# Reshaping an antibody interface on a DUF4878 protein

An arginine on a strand, its positive charge met by acidic antibody side chains, marked the binding site on this DUF4878 domain-containing protein from the Nitrospinae/Tectomicrobia group. All structures and binding effects here were computed, and none was measured.

Target: MAHLRSIRVGLAVGILGLWACGPGASTPEGIARRFMDRYYVAIDLRGARELCTGLALSKIDQQLELTRGVEINLDTRKPDVRYRLVDFKERGKLRKVFLFEGEVRVPKAGTYKKRCLITLREKGGAWKVSNFADQDTS

Starting antibody Fv: VH: QVQLQQSGPGLVKPSQTLSLTCTVAGGSISSIYLSWSWIRQPAGKGLEWIGRIDYRGSTDYNPSLKSRVTISVDTSKNQFSLRLSSVTAEDTAVYYCARVLNIDPIDIGILDVWGKGTTVTVSS VL: AIRMTQSPSSLSASVGDRVTITCQASQDISDELNWYQQKPGKAPKLLIYVASKLYTGVPSRFSGSGFGTDFTFTISSLQPEDIATYYCQQSYSDVWTFGQGTKLEIK

In silico complex, binder last:
Amino acid sequence: MAHLRSIRVGLAVGILGLWACGPGASTPEGIARRFMDRYYVAIDLRGARELCTGLALSKIDQQLELTRGVEINLDTRKPDVRYRLVDFKERGKLRKVFLFEGEVRVPKAGTYKKRCLITLREKGGAWKVSNFADQDTS
Amino acid sequence: QVQLQQSGPGLVKPSQTLSLTCTVAGGSISSIYLSWSWIRQPAGKGLEWIGRIDYRGSTDYNPSLKSRVTISVDTSKNQFSLRLSSVTAEDTAVYYCARVLNIDPIDIGILDVWGKGTTVTVSS
Amino acid sequence: AIRMTQSPSSLSASVGDRVTITCQASQDISDELNWYQQKPGKAPKLLIYVASKLYTGVPSRFSGSGFGTDFTFTISSLQPEDIATYYCQQSYSDVWTFGQGTKLEIK
């Protein structure tokens, strides 16, 4: 039982160690969700920047310049953001577009909804966020 | 209204470097929604894209020219430039600079404003 | 690089005619195809982008359609000022390419 369990568990854990094969960090959806997590949930502009190219990169760099020297109040002012994938569209082999709906709760200011469009392109064998845009849907 | 003003010599000797400059008038070269491109057209022939540059200096080049091409940007002068080294008669063409407008929310660029063109002849 | 093939290479038509030009991409470019007009001695002008969207200030007689590899440009009623060479161009890949052009003449 124990050694046969360890062989099956080791095989299942070795096979389940391949659970990194789920929506992986390098897949288009995985990268889109990491961008949502870093940019919208964590407000980690530098971390979000690592996922970006093109216009997305320019937008992040502009925001980094505008907020230089400003610290986020993490205790009482950071929004609580939750999101779900609403739609997905392919634009040929090299482009993918993800539509997320976010619920943004701002302490003492209320809750509102937001639609976030995340555009990815394949560049140099890797998927990158090439543009993003959002709007309030209240 | 944005205009692109081209300058540079119209005659270049073989093996030398062709150097052209495009000055942006009526707008800023540093907009995040814009990038800047060079295109050429030999007499009586079609258009060939040379490359593009954004205000940060990030470039994409036509692979057929990449070994000889440098595009640069000078934001303090509101200009971008083309250098094409080791020219031959095959580089004789009209050279255009153009603005690339990047469209929200999709990553699409369009060549929406063009300079008037500079005729460059490569001749001994 | 993505090859763009236009048909026909040249054509002659009368004022008022419907003119159709086609463009074929060597691979799927979605709708990321643009059309330009170049009058003799002038720089190109953007007419249509994203296969079918009319650029600002462009007359409504110009239109485009297509998706994937096959695209069509149409002038619904040819005018004398439409004498030009027309180019398609893909902006889908990082390396942009133009069609070889279609020279339009008026009889």

HC and LC denote the antibody's heavy and light chains, each numbered sequentially; residues without a chain label are the target's. That arginine, R91, paired with LC D31 and LC E32, while HC I32 lay against a helix at L55, S58, K59 and Q62. Each candidate was built on, and compared with, the best design so far: the template.

## Candidate 1

With HC D to N at position 107, LC S to T at position 30 and LC E to Y at position 32 introduced, predicted affinity fell. The antibody adopted another pose, with LC Y32 against R77, LC T30 against K108 and HC N107 grazing Y112. Losing LC E32's salt bridges to R91 and R95 may have contributed. The template stayed.

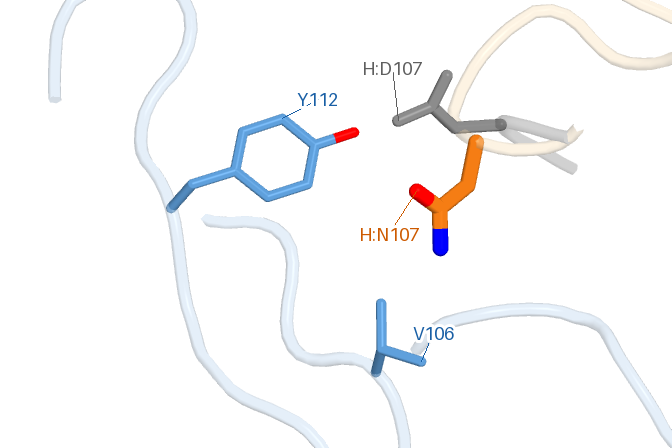
HC D to N at position 107 is shown near V106 and Y112, with the old side chain gray, the new orange and target residues blue. Throughout, dashed lines are the polar contacts of just the one model drawn; some don't hold up in repeat predictions, and the text doesn't count them.

## Candidate 2

The binder was changed by HC N to Y at position 102 and LC Y to H at position 92. What followed for predicted binding was a large enhancement. The smaller LC H92 left R91 and settled against G92 and L94, retaining hydrogen bonds to the K93 and L94 backbone. LC D28 also engaged this loop, and HC D107 gained a salt bridge with R95.

HC 102 only brushed L55 before and after, so a better loop fit seemed the likelier explanation, although neither mutation was tested alone. This became the template.

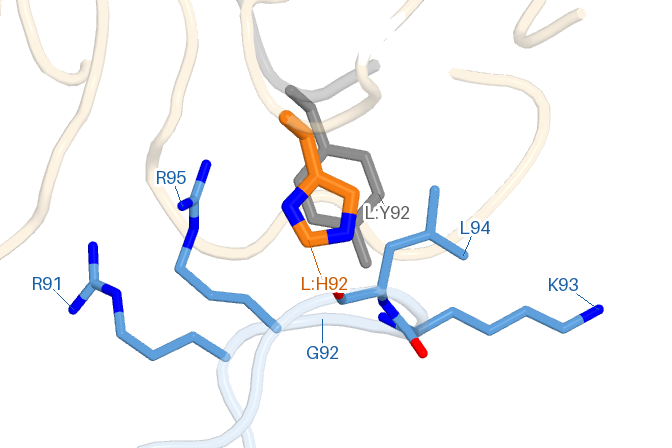
LC Y to H at position 92 is shown beside target residues R91 through R95.

## Candidate 3

Following HC D to A at position 54, HC D to S at position 107 and LC D to N at position 28, the antibody was predicted to bind far more weakly. The pose changed, and neither HC A54 nor HC S107 held a steady contact. HC D107's salt bridges to R95 and R121 vanished, as did LC D28's hold on the loop. Shedding so much negative charge probably suited this basic site poorly, and the candidate was dropped.

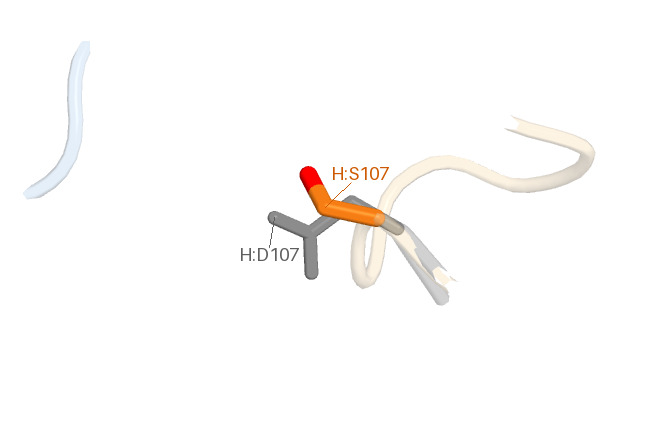
HC D to S at position 107 is shown with no target residue close enough to draw.

## Candidate 4

For predicted binding, HC Y to D at position 55 with LC D to Y at position 94 was harmful. HC D55 gained a hydrogen bond to S58, and LC Y94 packed against K123, which the aspartate had hardly reached. These contacts did not explain the decline. The template was retained.

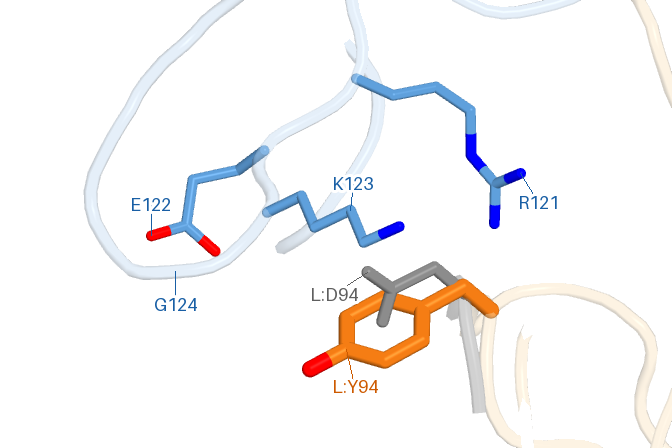
LC D to Y at position 94 is shown with R121, E122, K123 and G124.

## Candidate 5

With HC D to T at position 107 and LC E to W at position 32 introduced, computed affinity fell sharply. In a different pose, HC T107 had no stable partner and LC W32 lay against V106 and A109. Both original carboxylates had paired with R95, and neutral replacements presumably could not hold the arginine-rich patch. Neither was kept.

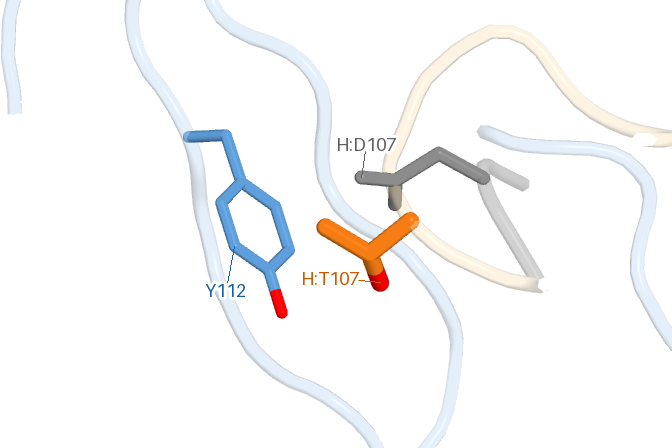
HC D to T at position 107 is shown near Y112.

## Candidate 6

The binder was changed by LC D to R at both positions 28 and 94. The predicted result was severe impairment. The antibody shifted, leaving LC R28 grazing K108 and LC R94 without a steady contact. In the old pose, these arginines would have approached K93 and K123, making charge repulsion a plausible cause. The template stood.

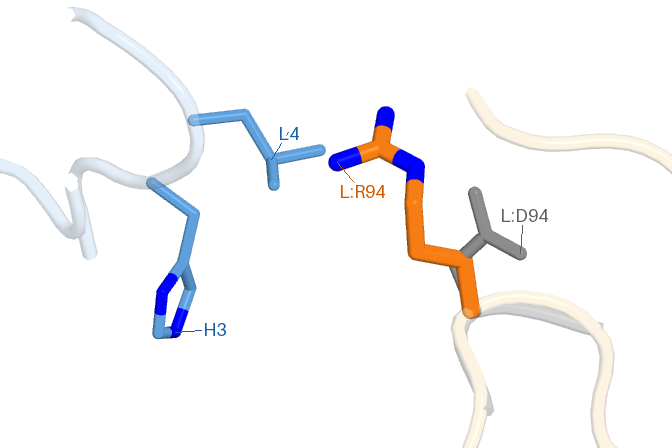
LC D to R at position 94 is shown near target residues H3 and L4.

## Candidate 7

Following HC I to E at position 108 and LC D to S at position 28, the antibody was expected to bind much more weakly. HC I108 had skimmed R91, while LC D28 had rested on G92 and hydrogen-bonded to K93, backbone to backbone. No reliable pose emerged, so the cause remained uncertain. The candidate was discarded.

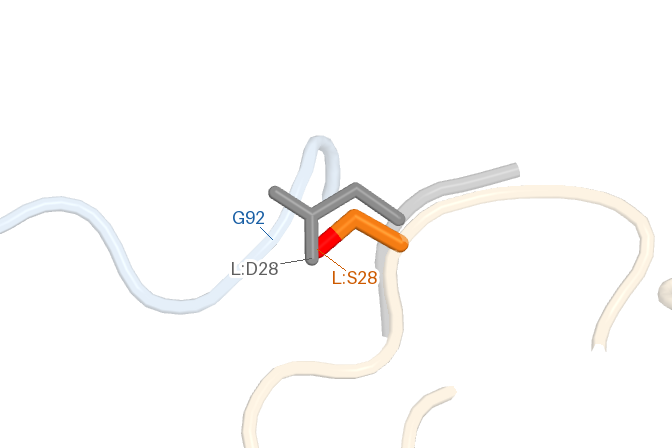
LC D to S at position 28 is shown with G92.

## Candidate 8

For modelled binding, LC S to G at position 91 with LC D to L at position 94 was essentially inconsequential. LC 91 stayed at the fringe of R95. LC L94 packed against R121 and K123, whose long side chains offer nonpolar surface, suggesting that an acid was dispensable here. The template was unchanged.

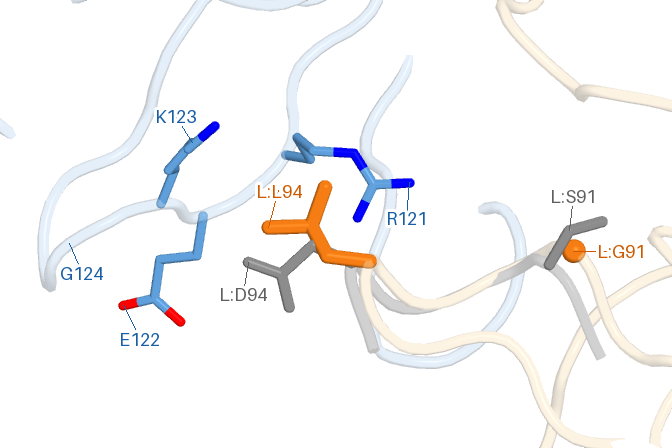
LC D to L at position 94 and LC S to G at position 91 are shown with R121 through G124.

## Candidate 9

With HC D to Y at position 60, HC I to V at position 106 and LC S to K at position 30 introduced, predicted affinity dropped steeply. The pose moved, breaking HC D60's salt bridge with K123 and the packing of HC I106 against R91 and V97. A lysine at LC 30 may also have been repelled by R91. None of these mutations advanced.

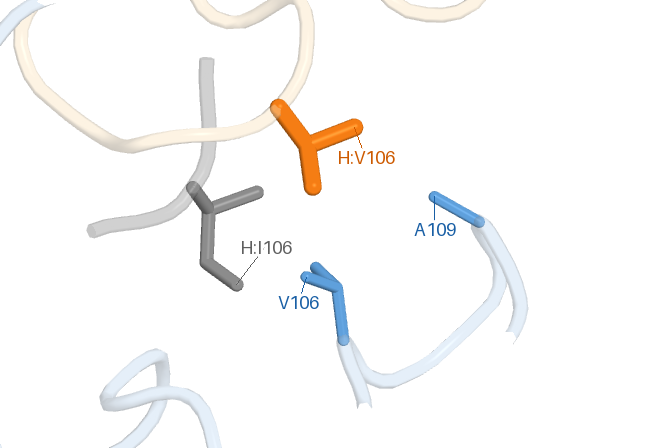
HC I to V at position 106 is shown near target residues V106 and A109.

## Candidate 10

The binder was changed by HC D to E at position 104 and LC D to Y at position 94. Enhanced binding was predicted. HC E104 preserved the K59 salt bridge and N131 hydrogen bond. LC Y94 packed against R121 and K123, and the backbones of LC H92 and LC S93 gained hydrogen bonds to R121.

The same tyrosine had appeared in the less favorable candidate 4, so it could not take sole credit; glutamate's longer reach may have helped. This became the template.

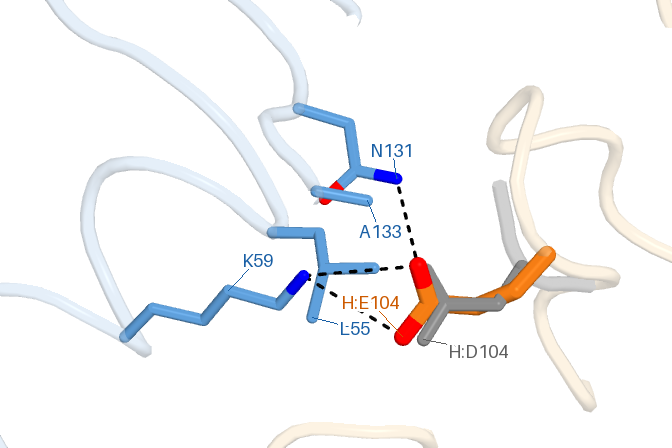
HC D to E at position 104 is shown with L55, K59, N131 and A133.

## Candidate 11

Following HC I to R at position 32, LC S to G at position 91 and LC S to D at position 93, the antibody was predicted to bind more weakly. HC R32 hydrogen-bonded to Q62 but lost isoleucine's hydrophobic contact with L55 and brought positive charge beside K59, plausibly a poor trade. LC G91 remained peripheral, while LC D93 kept the backbone bond to R121 and touched L94. The template stayed.

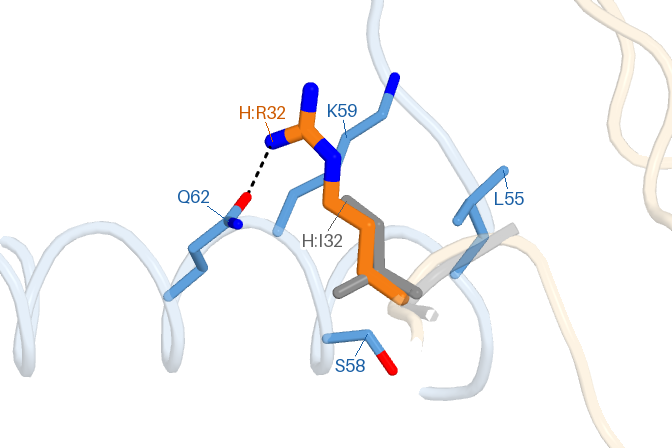
HC I to R at position 32 is shown with L55, S58, K59 and Q62.

## Candidate 12

For predicted binding, HC E to D at position 104 with HC I to F at position 108 was very harmful. HC D104 still engaged K59 and N131. However, HC F108 found no lasting contact, and HC I106 lost its packing against R91, R95 and V97. The bulky ring or the shorter acid may have displaced CDR-H3. Both were rejected.

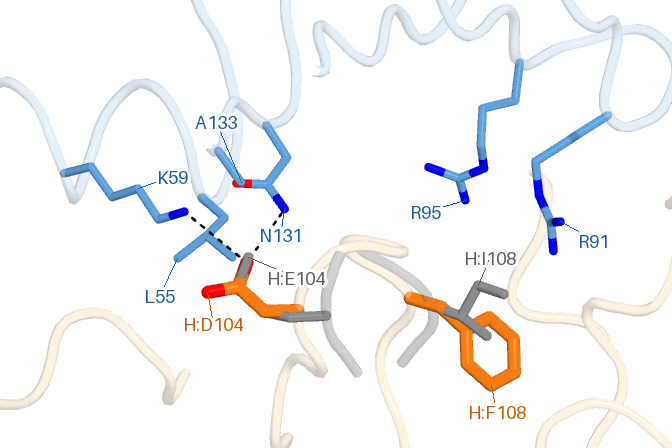
HC E to D at position 104 and HC I to F at position 108 are shown with L55, K59, R91, R95, N131 and A133.

## Candidate 13

With HC E to Y at position 104 and HC D to K at position 107 introduced, computed affinity fell markedly. The salt bridges to K59 and R95 disappeared, and in a new pose both replacements merely skimmed other residues. Removing one negative charge and reversing another likely left CDR-H3 mismatched to the site. The template was retained.

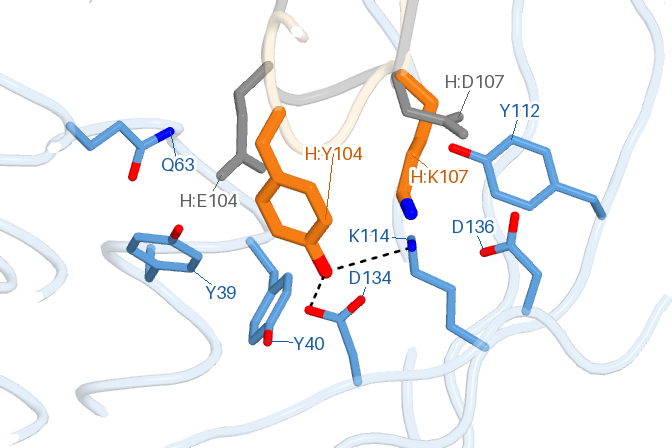
HC E to Y at position 104 and HC D to K at position 107 are shown with Y39, Y40, Q63, Y112, K114, D134 and D136.

## Candidate 14

The binder was changed by HC S to G at position 35, HC Y to D at position 55 and HC D to G at position 107. What followed for predicted binding was enhancement. HC 35 had no steady contact either way, and HC D55 hydrogen-bonded to S58, as in candidate 4.

HC G107 gave up the R95 salt bridge and S130 hydrogen bond, yet the pose held, showing that aspartate was not essential there. Glycine may have allowed a loop shape unavailable to the other replacements, but its contribution was not isolated. This became the template.

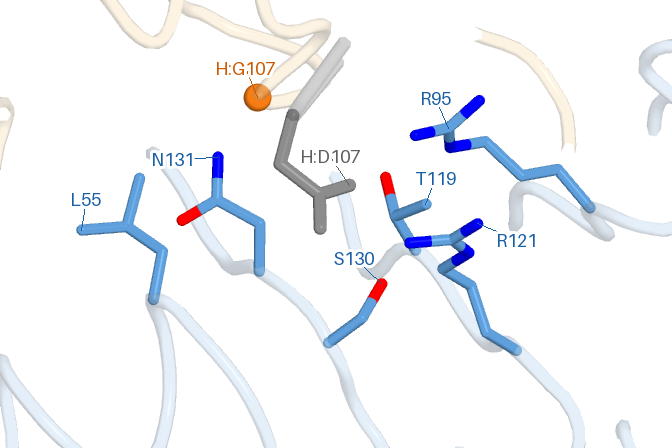
HC D to G at position 107 is shown with L55, R95, T119, R121, S130 and N131.

## What the predictions favored

Candidate 14 was the best overall, with a confidently modelled interface and far better predicted binding than the start. It combined the mutations of candidates 2, 10 and 14.

Final Fv: VH: QVQLQQSGPGLVKPSQTLSLTCTVAGGSISSIYLGWSWIRQPAGKGLEWIGRIDDRGSTDYNPSLKSRVTISVDTSKNQFSLRLSSVTAEDTAVYYCARVLYIEPIGIGILDVWGKGTTVTVSS VL: AIRMTQSPSSLSASVGDRVTITCQASQDISDELNWYQQKPGKAPKLLIYVASKLYTGVPSRFSGSGFGTDFTFTISSLQPEDIATYYCQQSHSYVWTFGQGTKLEIK

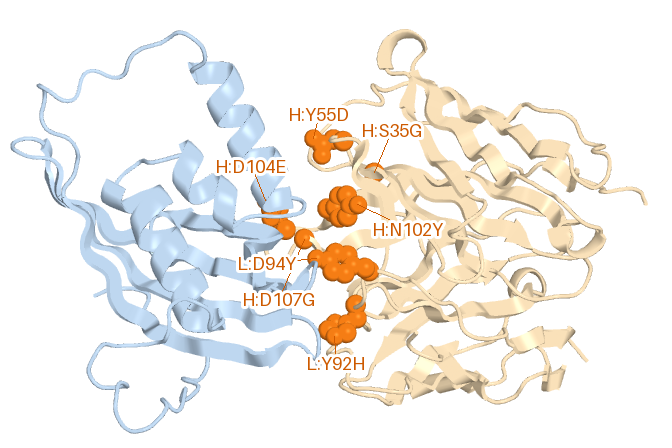
The final complex is shown with the target pale blue, the binder pale orange and side chains that differ from the start as orange spheres.

The predictions favored acids facing the target's basic residues: LC D31 and LC E32 at R91, LC E32 also at R95, HC E104 at K59 and HC D60 at K123. Hydrophobic packing came from HC I32 on the helix, HC P105 on L117 and HC I106 on R91 and V97. LC H92 and LC D28 fitted the G92 to L94 loop, while LC Y94 covered R121 and K123. HC 107 accommodated aspartate or glycine.

The predictions argued against adding arginine or lysine, removing several acids together, or enlarging HC I108. Because mutations always came in groups, these preferences remained inferences, and extra contacts alone did not ensure better predicted binding.